Mutating a minibinder against an archaeal JAB domain protein

The surface this minibinder covered was a broad one, running from a helix across exposed strands and loops to an open strand edge. It belonged to an archaeal JAB domain-containing protein, of which this sequence may be just one domain. All the structures and binding outcomes below came from computation, and none was measured.

Target: MWKIEKKLFLEILNTTKQLYPKEFLCFLGGNKQKQEITEFVFIPNKSNENSVYFQEQDIPFDENIIGTIHSHPSYSNLYPSKADKKIFQKYFINIIISFPFGENDYKAYNQKSEEINIQFI

Starting binder: MKLSELSLGELKDMLEEAYKDLKENIKNKEKRKKIIKRIVELQKALLKKAAELDERSFEYVISFLKALNEYFEEAVKYYKGFDEDKTIKIS

Predicted structure:
């Protein structure tokens, strides 16, 4: 089961609130073998209120980049779009958070976009 | 010298310079990749150091990173090659 420190998750929620209603995206750093999320990584991007865009080549080769987290500004919209599902295939753990960005306003997904549980530590 | 030994201000200055280098080299794919890797290393150190201080410092660094990304967005606004590469969308 993937594990994330509660403090880190709350920091991501606070960051998302500061950027609302703009979509927030960052990458998750951690350890694949231990299934631990320990940091977030922001990569330069273009964005608007509906989407975030990257160049694939701009994502550095870093074995510690193991996941993604992004926000949906809509109330309780915790489900991946077609575009989201394509990205989720590339990462081991993918988290969607939604307005109002409370501690329970999230869902986690594996590479097949299947819902999974995460543990807060 | 390890990045963990640098001050918050030193890391901010280095990250600003890295974003300036990124803008100057936006059309050079090889240099852009190297600069972005450095940006990621610098921001990790910056965020870690700010989190060790207090929540206000962390929020300030987040606002700083947001401003740097706006600088990047302006740098790529008129670069047609950016849209021709493999663009990844999340929504």
């Amino acid at each position: 089961m993937w594990k994330i420190e509660k403090k880190l998750f709350l920091e991501i929620l606070n960051t998302t609130k500061q950027l609302y209603p703009k979509e927030f995206l960052c990458f998750l750093g951690g350890n694949k073998q231990k299934q631990e999320i320990t940091e977030f990584v922001f990569i330069p991007n273009k964005s608007n209120e509906n989407s975030v865009y990257f160049q694939e080549q701009d994502i550095p080769f870093d074995e510690n980049i193991i996941g993604t987290i992004h926000s949906h500004p809509s109330y309780s919209n915790l489900y991946p779009s077609k575009a989201d599902k394509k990205i989720f295939q590339k990462y081991f753990i993918n988290i969607i958070i939604s307005f109002p960005f409370g501690e329970n306003d999230y869902k986690a997904y594996n590479q097949k976009s299947e819902e999974i549980n995460i543990q807060f530590i | 010298m390890k990045l963990s030994e640098l001050s918050l201000g030193e890391l901010k200055d280095m990250l600003e310079e890295a974003y300036k280098d990124l803008k100057e080299n936006i059309k050079n794919k090889e240099k852009r990749k190297k600069i972005i890797k450095r940006i990621v290393e610098l921001q990790k150190a910056l965020l870690k150091k700010a989190a060790e201080l207090d929540e206000r410092s962390f929020e300030y660094v987040i606002s700083f990173l947001k401003a740097l990304n706006e600088y990047f967005e302006e740098a790529v606004k008129y670069y047609k090659g950016f849209d021709e590469d493999k663009t990844i969308k999340i929504s």

The binder had three helices and a short C-terminal strand. A script chose its mutations, and each mutant was built on and compared with the best design so far, which I call the reference.

1. K29L/S91E. Binder K29 lay against target Q57, while the terminal S91 touched target S51 and hydrogen-bonded to H72, S81 and D84. With these mutations, predicted binding appeared unaffected, so the reference stayed. Leucine still reached Q57, and glutamate kept the hydrogen bonds while trading S51 for A83. Those bonds largely used the binder's backbone, which probably explains the tolerance.

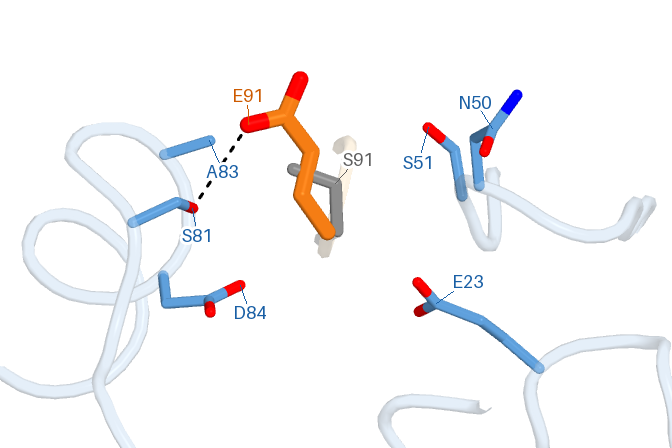
S91E near target S51, S81, A83 and D84, with the old side chain gray, the new one orange and target residues blue. The close-ups each come from a single predicted structure, whose polar contacts are dashed; the discussion ignores those that don't recur across predictions.

2. I36R/K44L. In the second helix, I36 rested on target D58, and K44 formed salt bridges with target E39 and D62. Introducing these mutations gave a steep decline in predicted binding. The pose shifted, putting arginine against target D62 and leucine among target F24, F40 and F42, while binder R32 lost target D58. The new greasy contacts apparently could not replace the original charge pairing.

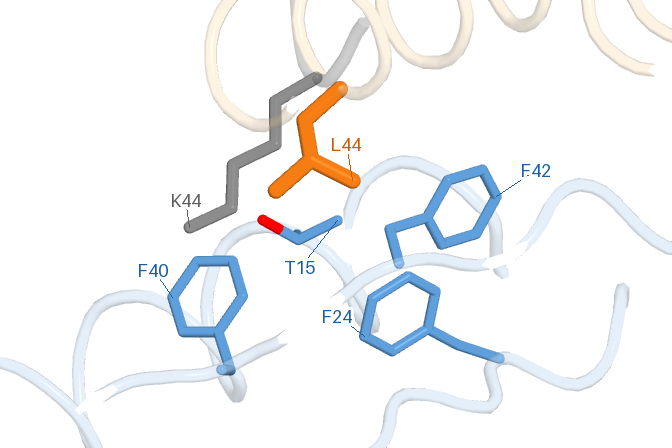
K44L near target F24, F40 and F42, with the old binder laid onto the new pose.

3. E55N/I62T. In the third helix, E55 had no steady partner, and I62 sat on target T15 and F40. This pair left modelled binding about as it was, and was not kept. Asparagine only grazed target K7, and threonine made faint contact with target T15, Q18 and F40, suggesting that snug packing at 62 was dispensable.

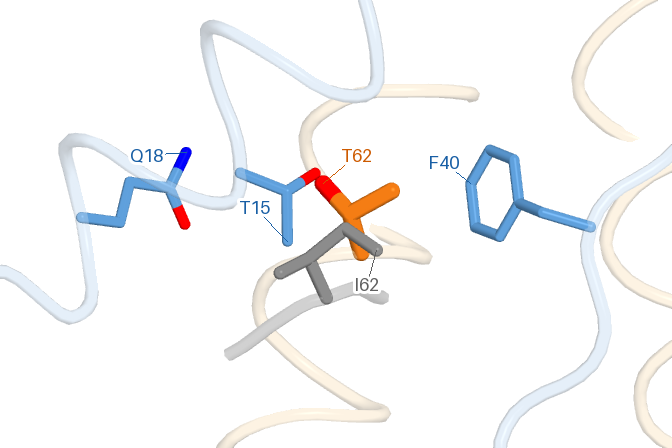
I62T beside target T15, Q18 and F40.

4. K44E/N69F. Binder K44 paired with target E39 and D62, while N69 touched target F42 and hydrogen-bonded to the backbone of N45. For this mutant, expected binding was weaker than the reference's. Glutamate now faced the like charge of E39, and phenylalanine lay on target F42 and P44 but could not make the hydrogen bond. Either loss could have been responsible.

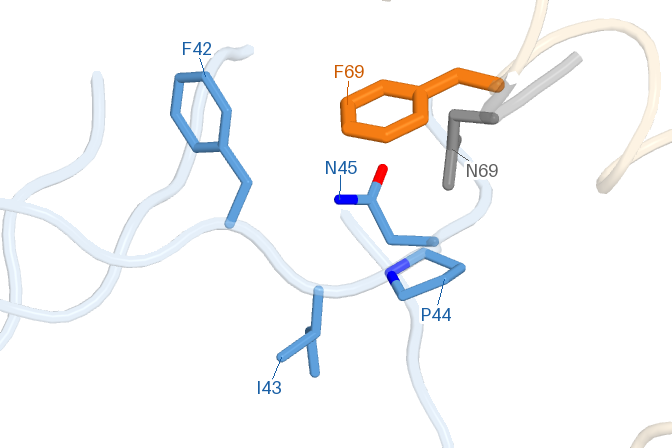
N69F beside target F42, P44 and N45.

5. R32T/L47Y. Binder R32 made a salt bridge with target D58, and L47 leaned on target F40. With both changed, predicted binding appeared greatly diminished. No reliable pose emerged, so there were no new contacts to read. Threonine cannot supply the charge, and tyrosine may have been too bulky, but both explanations are guesses.

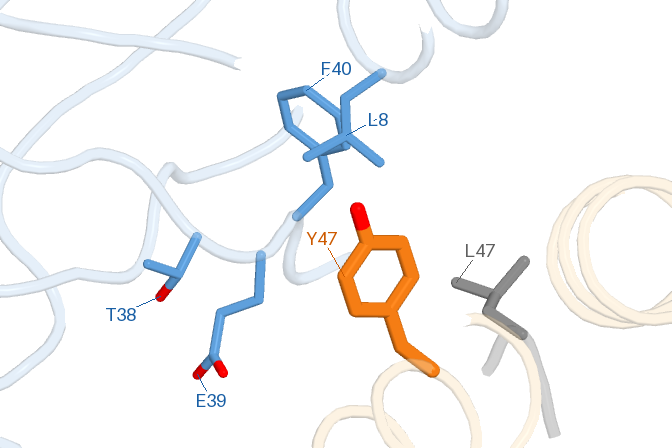
L47Y with target L8, T38, E39 and F40.

6. V40A/F72M. Binder V40 contacted target V41, and F72 covered target P44 and N45. These substitutions brought a large drop in computed binding, and the binder could not be placed with confidence. Trimming the valine and removing a ring from the proline may both have cost hydrophobic packing.

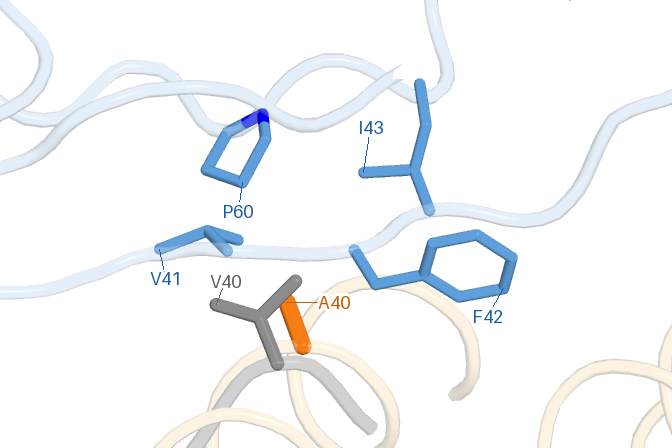
V40A with target V41, F42, I43 and P60.

7. V40F/T87L. Binder V40 sat on target V41, while T87, in the strand, touched target Y53 and hydrogen-bonded to Q55. The pair weakened binding in the prediction. Phenylalanine reached on to target P60, D62 and I65, and leucine met target Y53 and F54, but binder K44 lost its salt bridge to E39. The ring may have crowded that neighbor, and leucine also suits a strand less well than threonine.

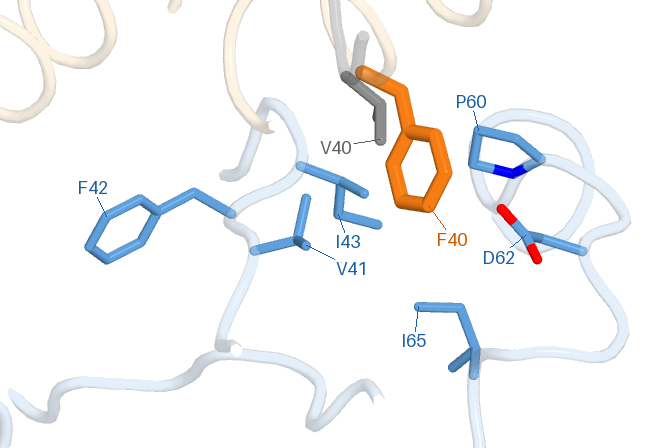
V40F among target V41, P60, D62 and I65.

8. F72Y/T87V. Binder F72 lay over target P44 and N45, and T87 met target Y53 and Q55. Here expected binding was stronger, and this mutant became the reference. Tyrosine kept the same partners, and valine stayed on Y53 without the hydrogen bond to Q55, which now bonded to binder R32. Valine's strand-favoring branched shape may have helped, though the contacts did not clearly explain the gain or assign it to either mutation.

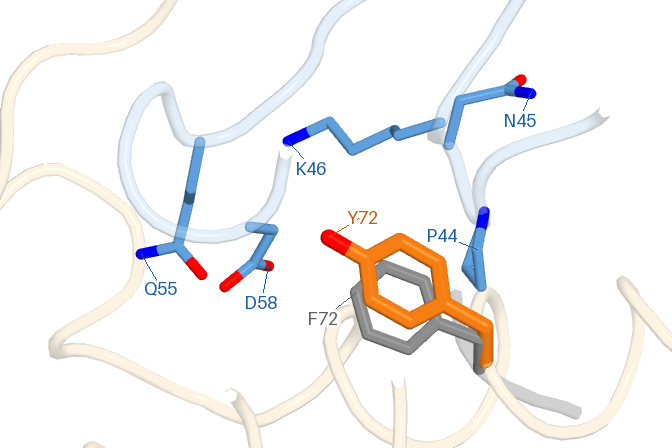
F72Y beside target P44, N45 and K46.

9. Q43K/F58Y. Binder Q43 lay on target F42 and hydrogen-bonded to its backbone, while F58 touched target L8 and E11. In their presence, these mutations appeared to diminish predicted binding. Lysine kept glutamine's contacts, tyrosine lost L8, and binder K44 let go of target D62. A positive charge right beside K44 might have disturbed that pairing.

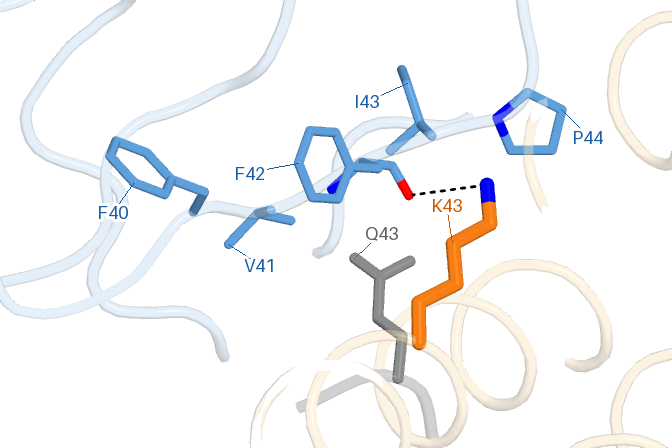
Q43K beside target F40, V41 and F42.

10. F58L/I88Q. Binder F58 contacted target L8 and E11, and I88 paired backbones with target F54 while touching E56 and I87. The result was no real shift in predicted binding, and the reference stood. Leucine touched only E11, while glutamine preserved the pairing and added a hydrogen bond to E56. Backbone pairing can survive a side-chain swap, which likely made 88 forgiving.

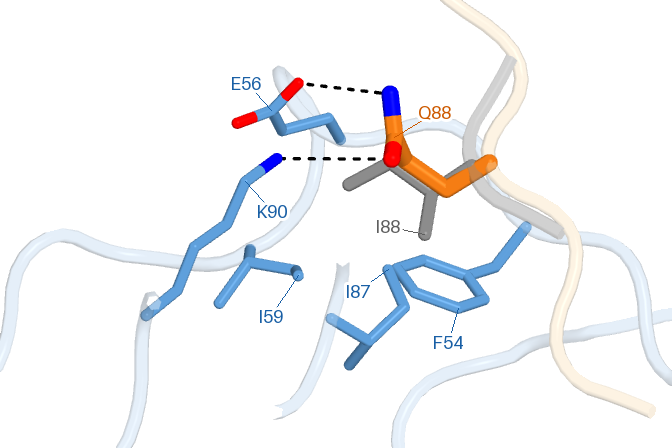
I88Q among target F54, E56 and I87.

11. Q43N/K66I. Binder Q43 held the backbone of target F42, and K66 touched target T15 and L19 and hydrogen-bonded to Q18. This pair left computed binding roughly unchanged and was set aside. The shorter asparagine still made the F42 hydrogen bond, while isoleucine kept only L19. A neutral amide seemed sufficient at 43, and the bond to Q18 looked optional.

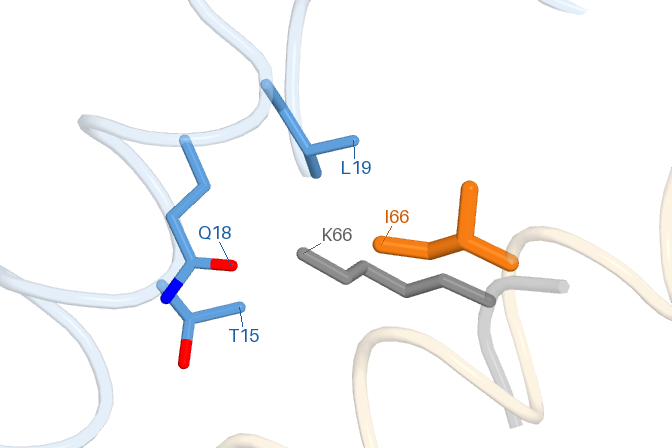
K66I beside target T15, Q18 and L19.

12. E59S/L65V. Binder E59 hydrogen-bonded to target N14 but sat against the like-charged E11, and L65 only brushed target F42. We would expect this mutant to bind more strongly, and it became the reference. Serine hydrogen-bonded to E11, and valine settled onto F42. Turning a repulsion into a hydrogen bond is a plausible cause, although the closer packing could have contributed too.

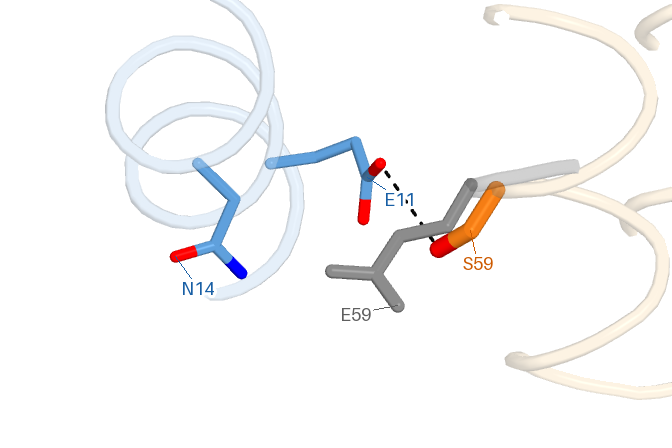
E59S beside target E11 and N14.

13. F58W/I90H. Binder F58 touched target L8, E11 and F40, while I90 nestled among target L25, F54, H70 and I87 and paired backbones with V52. With these mutations, modelled binding appeared diminished. Tryptophan found target E11, I12 and F40, but histidine left the pocket and the pairing, merely skimming target N50, S51 and D84. Losing that hydrophobic anchor seemed the likelier cause.

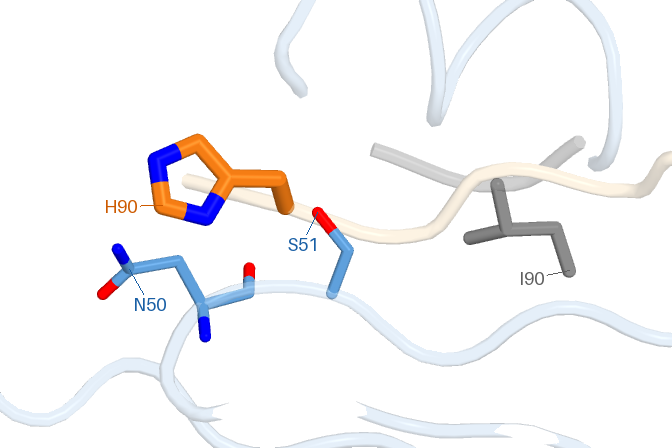
I90H near target N50 and S51, with the old binder laid onto the new pose.

14. E55D/S91D. Binder E55 grazed target K7, and S91 hydrogen-bonded to target H72, S81 and D84. Introducing the aspartates produced little change in predicted binding, so they were not kept. Binder D55 made a salt bridge with K7, while D91 lost H72 and brought its charge near D84. The effects may have cancelled, but the earlier swaps suggested both positions were simply permissive.

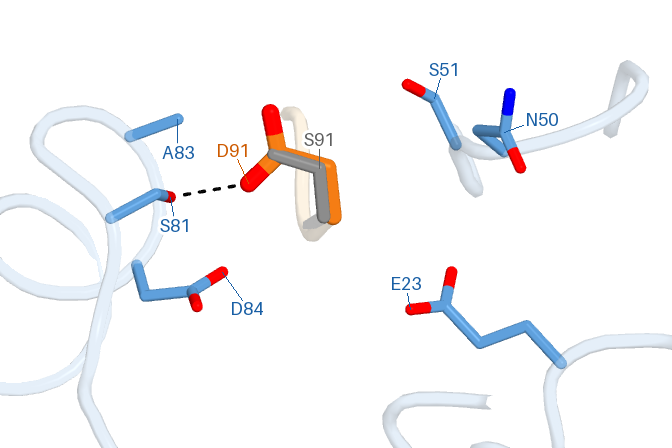
S91D near target S51, S81 and D84.

15. Q43R/S59K. Both were hydrogen-bonding residues, Q43 to the backbone of target F42 and S59 to target E11. The pair sharply weakened predicted binding. Arginine touched F42 without the hydrogen bond, and lysine lay on target Q18 instead of pairing with E11. As with Q43K, binder K44 lost target D62, again hinting that positive charge at 43 was unwelcome.

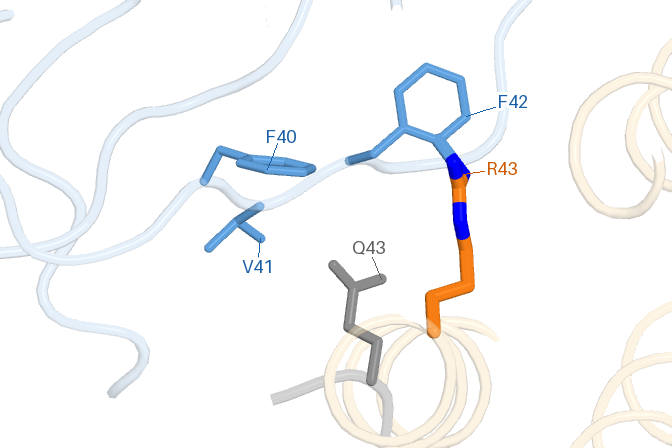
Q43R beside target F40, V41 and F42.

16. F58L/I88L. Binder F58 lay on target L8, E11 and F40, and I88 paired with target F54 and touched E56 and I87. Expected binding was stronger than the reference's, and both mutations were carried forward. Binder L58 kept only E11, while L88 held the pairing and also reached target K90. F58L had been part of a neutral mutant, which hinted at a role for I88L, but the reference had changed since then.

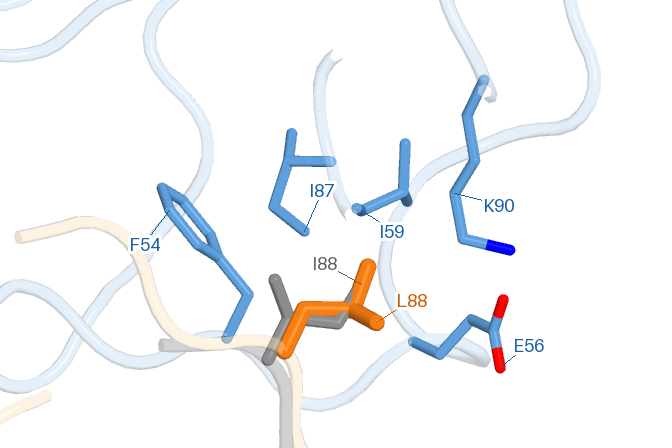
I88L among target F54, E56, I87 and K90.

17. R32E/N69E. Binder R32 engaged target Q55 and D58, and N69 bonded to the backbone of target N45. With these mutations, predicted binding appeared severely diminished. Binder E32 had no stable contact, E69 only skimmed target I43, P44 and N45, and binder Y19 and L22 came off P44. Glutamate probably suited neither site, since it would repel D58 and cannot donate a hydrogen bond.

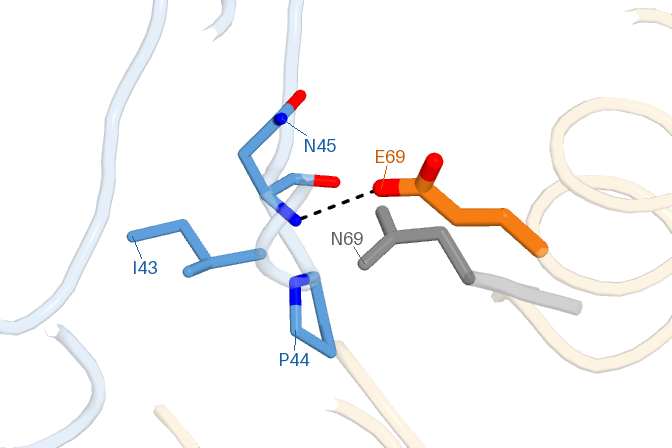
N69E beside target I43, P44 and N45.

The best design overall was mutant 16, carrying F58L/E59S/L65V/F72Y/T87V/I88L. Its predicted binding was far better than the starting binder's, and its interface was modelled with confidence.

Final binder: MKLSELSLGELKDMLEEAYKDLKENIKNKEKRKKIIKRIVELQKALLKKAAELDERSLSYVISFVKALNEYYEEAVKYYKGFDEDKVLKIS

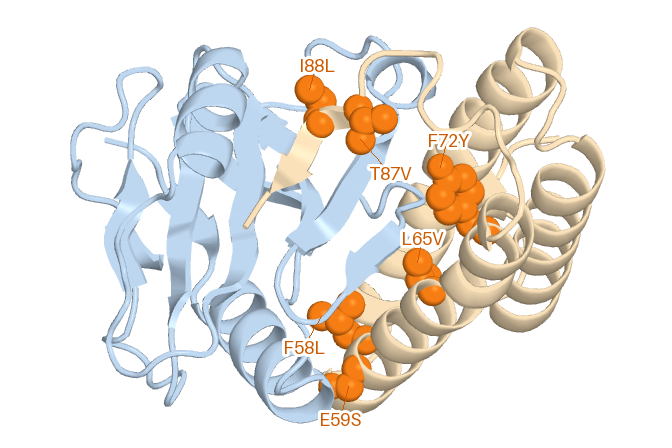
The final complex, with the target pale blue, the binder pale orange and side chains that differ from the start as orange spheres.

Since mutations always came in pairs, lessons about single positions remain inferences. The predictions favored positive charges at binder 32 and 44, facing target D58, E39 and D62, and neutral amides at 43 and 69 to hydrogen-bond with the backbone of target F42 and N45. Over target V41, F42 and P44 they favored moderate aliphatic residues at binder 40, 47 and 65, with tyrosine at 72. Near target E11, the preferred combination was a small neutral hydrogen-bond donor at 59 and leucine at 58.

Along the strand edge, the predictions favored backbone pairing with target V52 and F54, using valine at binder 87, leucine at 88 and isoleucine filling the pocket at 90. Binder positions 29, 55, 62, 66 and 91 tolerated the swaps tried. The things to avoid, by these predictions, were losing the charges at 32 or 44, adding positive charge at 43, replacing the amide at 69, shrinking or enlarging 40, putting larger rings at 47 or 58, and placing a polar residue at 90.